Biochemist: This site on a GDSL esterase/lipase from Acer negundo mixes greasy side chains, tyrosines and acidic groups across helices and strands. How does a minibinder cover the nonpolar surface while satisfying the polar groups?

The target sequence is: MPNGLAVCNTSWKEMEYYKEYQETLRGYIGNEKANEVLGEALYLISIGTNDFLENYYILPKRSSEYSVEEYQIFLAGIAENFITELYQLGARKICISGLPPMGCLPLERTTNMFNGSDCVEEYNDVAKDFNGQLQEMVMKLNKELPGIQLVLSSPYDILLETI

The 85-residue starting binder is: ETLLEKLARRLLEIPIEINMVNVYIEDDDDDDDDDVLGKLVIWILTKRVPEFVLFTVPIRSDESDEETVDRAMRKVRRYLERINQ

Backbone model:
Amino acid sequence: MPNGLAVCNTSWKEMEYYKEYQETLRGYIGNEKANEVLGEALYLISIGTNDFLENYYILPKRSSEYSVEEYQIFLAGIAENFITELYQLGARKICISGLPPMGCLPLERTTNMFNGSDCVEEYNDVAKDFNGQLQEMVMKLNKELPGIQLVLSSPYDILLETI
Amino acid sequence: ETLLEKLARRLLEIPIEINMVNVYIEDDDDDDDDDVLGKLVIWILTKRVPEFVLFTVPIRSDESDEETVDRAMRKVRRYLERINQ
């Protein structure tokens, strides 16, 4: 089994920073109170935006290795493992933020000059598909992890309203 | 809708710059200031700073949840502006 199904560098670093945060919190308030806080806190986590904007669309490295569908599955698996590890470390109340409407971001709109300022709908469809896979993951983990309260926020609709 | 949920909704409006946020409320055991019910505690991880950064905002008895969230969001937005320059 290849370790070359690489954990995204961003996710690995975020987990290391979270562990360092736990150590800092324990230093501030002690282990017992830290455990209580870690389980009661609300976590907001952004998943996938950087991986699609930077690693798939702008830098073609990932697009030469994966179809869009394969990349979506790969990222959803990384997200599932990340949330599972957070749970093992004591997190319980987790809101994940999926992909925004990537085709409506200012940079993507500028590169789509022939459609005027219209959004690039292909990128928005990819975001919707990925967010659907995240929703399936959320349903799965809520069944599998006792006490977890995991929800998917839909920044797609919120961001469209502000653009 | 709780104070934390209101704050969470506002923070989700800034999805590109924030990787992870941890929010909770600390009860205030210091009775010297009866106007303060506790603290809203916010730890933020962004792409640009390789550690969680702490923000606190007092929860005051004479302020609404919206006023408390507004103060928290001003601190967070000011920070994000500073680190992106």

Structural biologist: We can examine that through variants, each compared with the current lead. All the structures and effects here come from a computational model, so they are plausible but untested.

Biochemist: What happens with Y24E and F52M together?

Structural biologist: Predicted affinity falls sharply, and the model cannot place the binder reliably. Originally, binder Tyr24, on the first strand, rests against target Val37 and Ala41, while Phe52, in a loop, meets target Tyr17, Tyr18 and Tyr21. Both rings disappear at once, so neither substitution can be blamed alone.

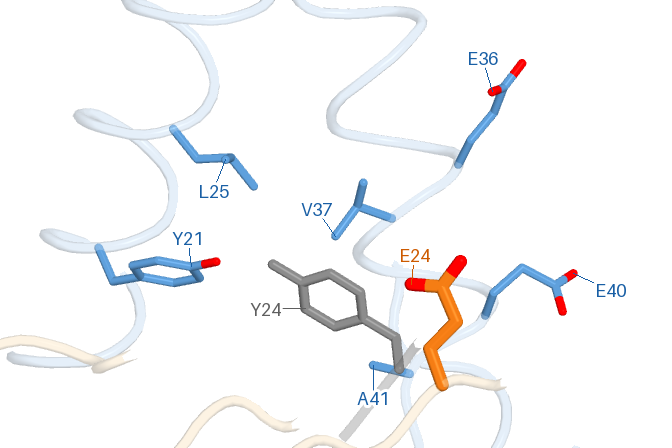
Y24E, with the old side chain gray, the new one orange and target residues blue, including Val37 and Ala41. Each close-up shows one of several predicted models, with close polar atoms joined by dashes; the text counts only contacts that most of the models share.

Biochemist: And Y24D by itself?

Structural biologist: It is far inferior by the score, again without a dependable pose. The nonpolar patch at target Val37 and Ala41 probably offers a short carboxylate nothing to replace the water it would shed.

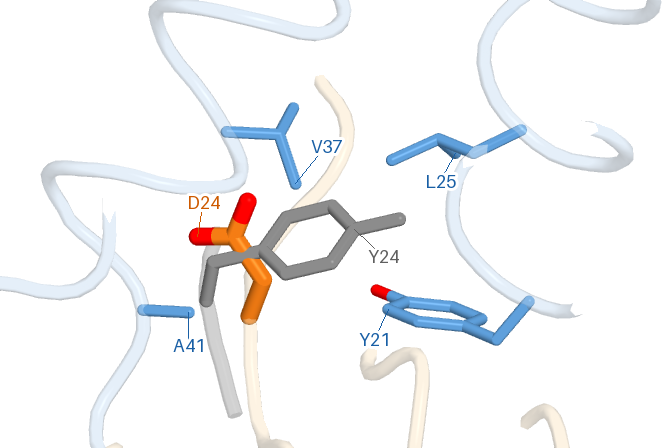
Y24D beside target Tyr21, Leu25, Val37 and Ala41.

Biochemist: What about M20A?

Structural biologist: That is expected to hurt badly. Binder Met20 reaches from the first strand to target Ile45 and Phe82. Alanine only grazes target Leu44 and Ile45, likely leaving a hydrophobic space unfilled.

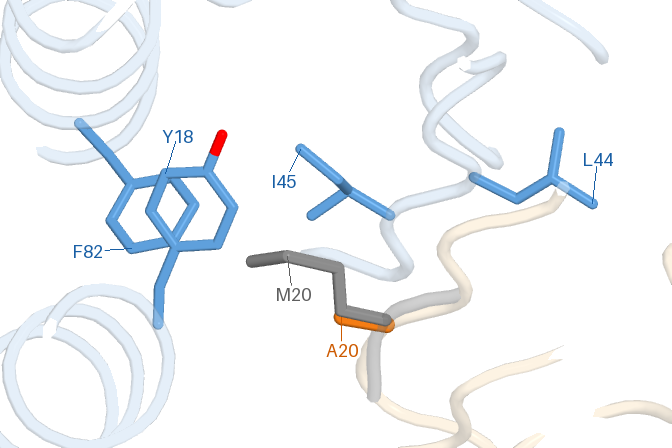
M20A with target Leu44, Ile45 and Phe82.

Biochemist: How does P15A fare?

Structural biologist: Predicted affinity rises, and this variant becomes the current lead. Pro15, in the binder's first helix, has no consistent target contact, whereas Ala15 makes a backbone hydrogen bond to target Ser46, and binder Ile18 gains one too. Removing proline's rigid ring may let this stretch settle against the serine.

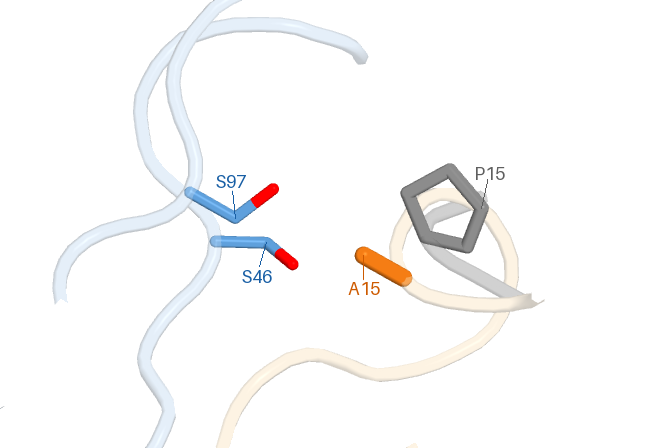
P15A near target Ser46 and Ser97.

Biochemist: With Ala15 in place, what do I18E and V21P do?

Structural biologist: The pair is far inferior by the score and yields no trustworthy pose. In the lead's first strand, Ile18 hydrogen-bonds through its backbone to target Ser46, and Val21 pairs with the backbone of target Leu44. Proline lacks an amide hydrogen and could disrupt that pairing, though the new charge at 18 may also contribute.

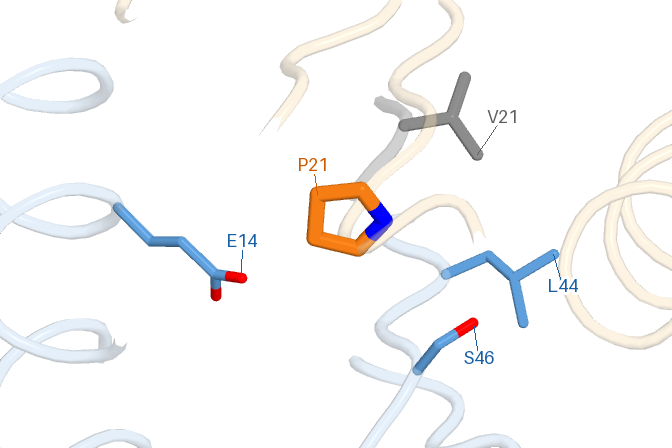
V21P, laid onto the earlier design's pose, with target Glu14, Leu44 and Ser46.

Biochemist: And A8L with F52I?

Structural biologist: Predicted affinity falls steeply. In the binder's first helix, Ala8 only brushes target Leu42 and Leu44, while leucine sits against both and Cys95. But of the target tyrosines that Phe52 touches, Ile52 keeps only Tyr21, and binder Lys47 loses its salt bridge to target Glu54. Those losses may outweigh the added packing.

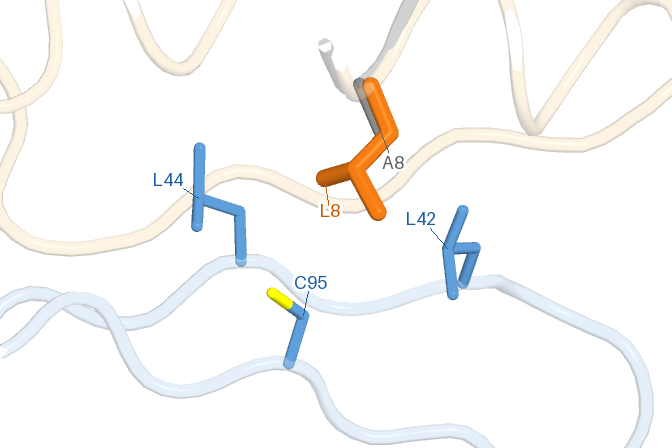
A8L facing target Leu42, Leu44 and Cys95.

Biochemist: What comes of L12I plus F52W?

Structural biologist: Together they are expected to hurt considerably. Binder Leu12, in the first helix, contacts target Leu44, Ser153 and Ile158; isoleucine retains only Ser153. Trp52 hydrogen-bonds to the backbone of target Tyr17 but loses Tyr18, and the bonds from binder Ala15 and Ile18 to target Ser46 vanish. Shape seems to matter even among hydrophobic residues, although the two effects cannot be separated.

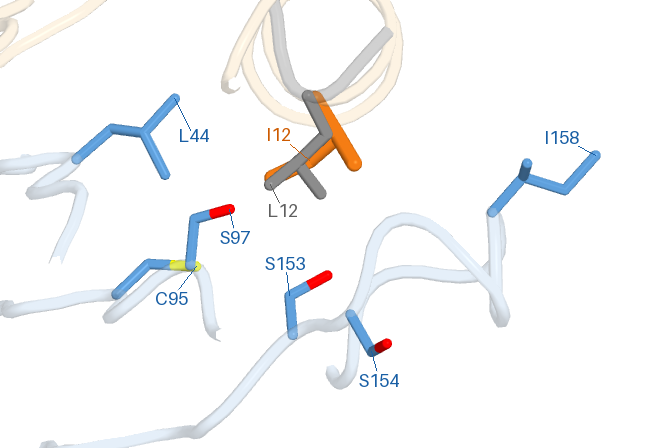
L12I among target Leu44, Ser153 and Ile158.

Biochemist: How about L11D?

Structural biologist: It is much inferior by the score, and the binder's placement becomes uncertain. Binder Leu11 only skims target Leu44, which hardly explains so large an effect. Aspartate might destabilize the first helix or bring charge into greasy surroundings.

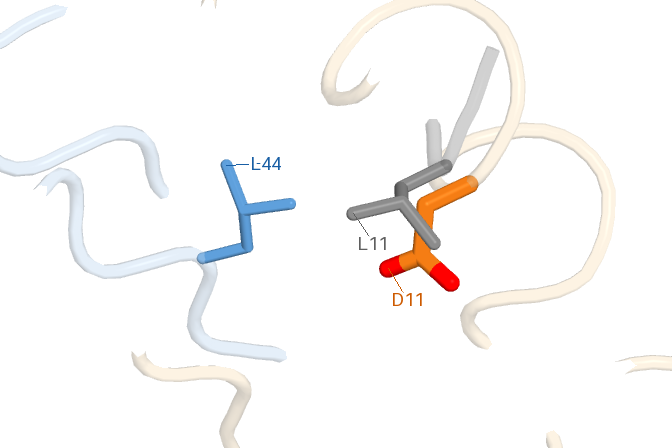
L11D next to target Leu44.

Biochemist: What does N22L do?

Structural biologist: Predicted affinity is essentially unchanged, so the lead stays. Asn22, on the binder's first strand, lies against target Tyr21 and Tyr43 and hydrogen-bonds to Tyr21. Leucine keeps the packing without the bond, suggesting that a polar group is optional here.

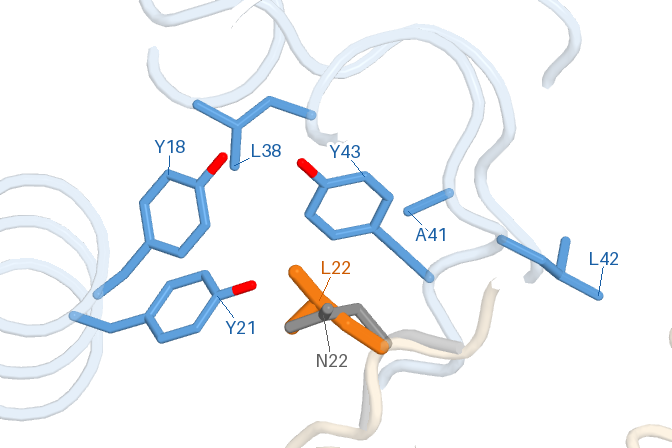
N22L with target Tyr18, Tyr21 and Tyr43.

Biochemist: And I16W combined with F52Q?

Structural biologist: Predicted affinity falls. Ile16, in the binder's first helix, contacts target Thr49 and Leu105, whereas tryptophan merely grazes target Ser46. Gln52 keeps target Tyr17 and hydrogen-bonds to Glu20, but gives up Tyr18 and Tyr21. Binder Lys47 also loses its salt bridge. Nonpolar contact shrinks at both substituted positions, so either could be responsible.

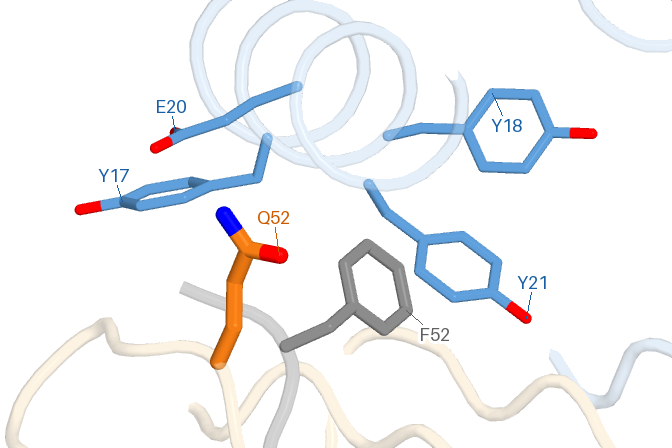
F52Q beside target Tyr17, Tyr18, Glu20 and Tyr21.

Biochemist: What is the effect of L4A?

Structural biologist: It is expected neither to help nor to hurt appreciably, and is not kept. Leucine and alanine at this first-helix position both make only glancing contact with target Leu42, so there seems little to lose. Binder Val23 stops packing against Leu42, at no evident cost.

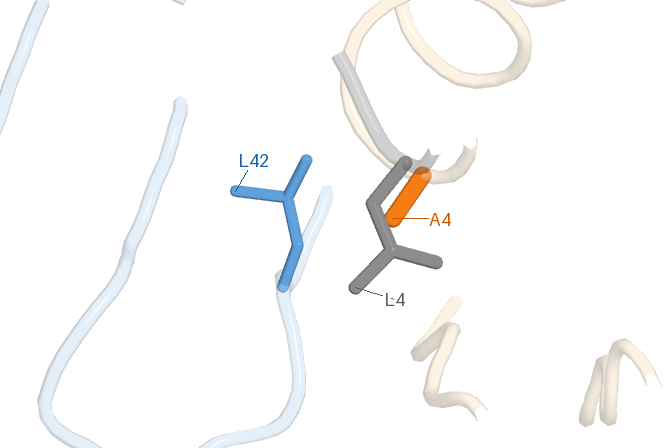
L4A near target Leu42.

Biochemist: How do L12Y and Y24F do together?

Structural biologist: This variant is inferior by the score. Binder Phe24 preserves the contacts with target Val37 and Ala41. Tyr12, however, leaves target Leu44 and Ile158 for a more polar patch of Ser97, Ser153, Ser154 and Pro155, and the salt bridge from binder Lys47 is lost. That points toward position 12, without clearing Y24F.

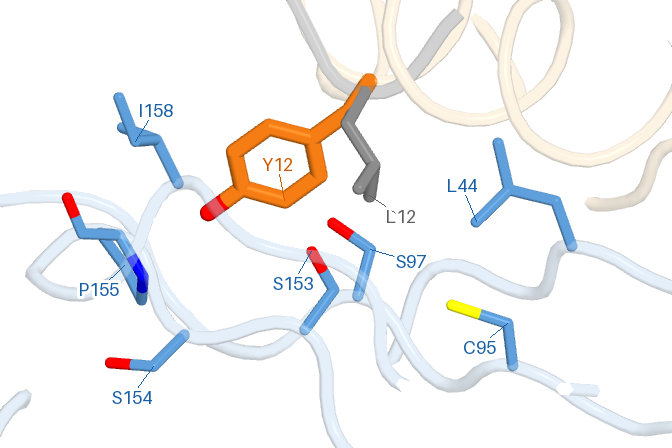
L12Y with target Leu44, Ser97, Ser153, Pro155 and Ile158.

Biochemist: What about N19D?

Structural biologist: Predicted affinity falls a long way. Asn19, on the binder's first strand, hydrogen-bonds to target Glu14. Aspartate keeps the backbone pairing with target Ser46 but sets a negative charge beside Glu14, probably turning attraction into repulsion. The bridge between binder Lys47 and target Glu54 goes too.

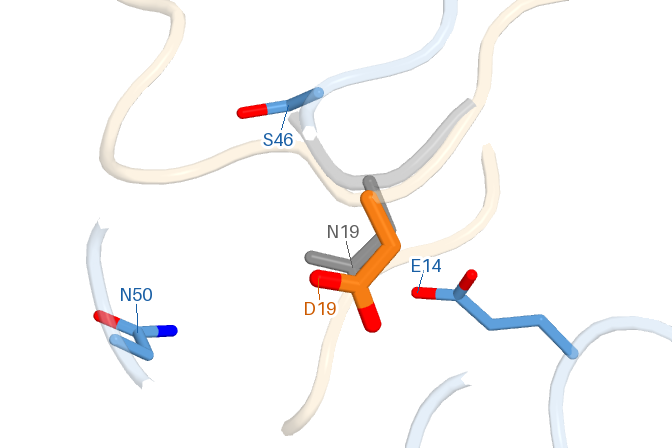
N19D alongside target Glu14, Ser46 and Asn50.

Biochemist: And A8L with N22I?

Structural biologist: This combination is superior by the score and becomes the current lead. Binder Leu8 nestles against target Leu44 and Cys95. Ile22 gives up asparagine's hydrogen bond but adds target Tyr18 to Tyr21 and Tyr43, and its branched shape generally suits a strand. Binder Leu4, Ile18 and Met20 also gain packing, against target Leu42, Leu44 and Leu86 respectively. Fuller hydrophobic coverage is the likely reason, though neither substitution earns sole credit. It also suggests that F52I was the liability in the earlier pairing with A8L.

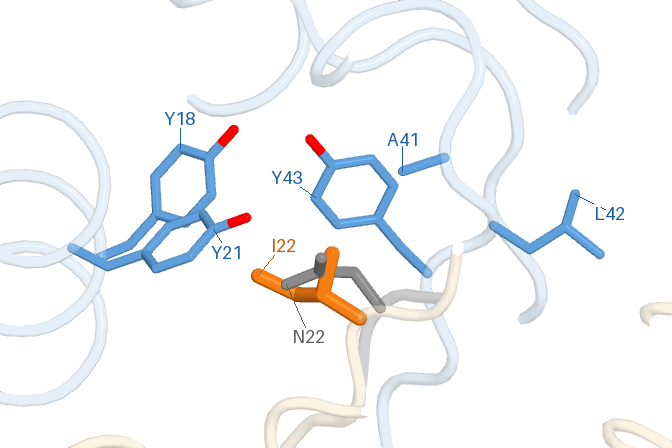
N22I among target Tyr18, Tyr21 and Tyr43.

Biochemist: On that background, what does V23M do?

Structural biologist: Predicted affinity holds about level, and the lead keeps valine. Either residue on the binder's first strand pairs with the backbone of target Leu42 and touches its side chain. Binder Leu8 and Val21 gain some packing while Ile18 loses some, perhaps an even trade.

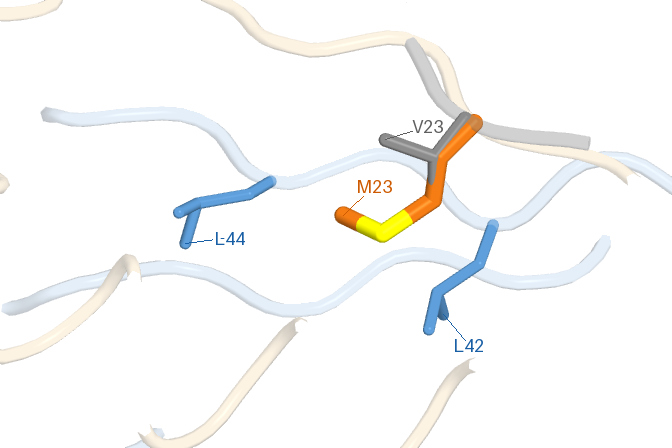
V23M beside target Leu42 and Leu44.

Biochemist: Which design comes out best overall?

Structural biologist: The one carrying A8L, P15A and N22I, which is superior to the start by the score and has a confidently modelled interface.

Its sequence is: ETLLEKLLRRLLEIAIEINMVIVYIEDDDDDDDDDVLGKLVIWILTKRVPEFVLFTVPIRSDESDEETVDRAMRKVRRYLERINQ

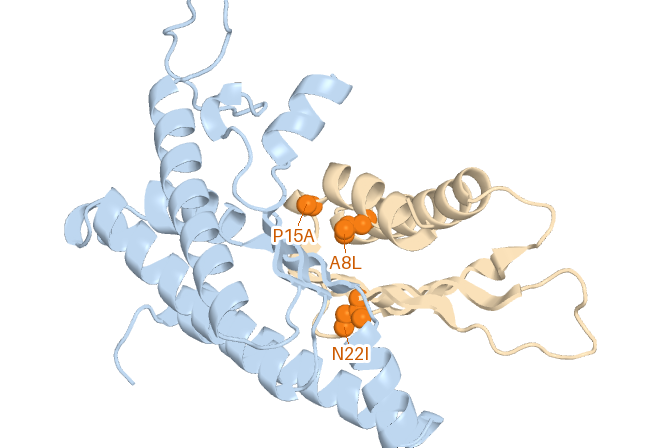
The final complex, with the target pale blue, the binder pale orange and side chains that differ from the start as orange spheres.

Biochemist: So what does this target want from a binder?

Structural biologist: The predictions favor a strand whose backbone, at binder positions 19, 21 and 23, pairs with target Ser46, Leu44 and Leu42. Along it, they favor a neutral hydrogen-bond donor at 19 facing target Glu14, a long hydrophobic side chain at 20 reaching target Ile45 and Phe82, and probably an aromatic ring at 24 over target Val37 and Ala41. Position 22 accepts an aliphatic residue among the target's tyrosines.

In the binder's helix, they favor alanine over proline at 15 and leucine at 11, while the best design has leucines at 8 and 12 covering target Leu44 and isoleucine at 16 against target Thr49. Binder Phe52 and the Lys47 salt bridge to target Glu54 look worth keeping, although neither is tested in isolation. Positions 4 and 23 seem more forgiving. The predictions argue against acidic residues at binder positions 11, 19 and 24, a small side chain at 20 and, less certainly, proline within the pairing strand.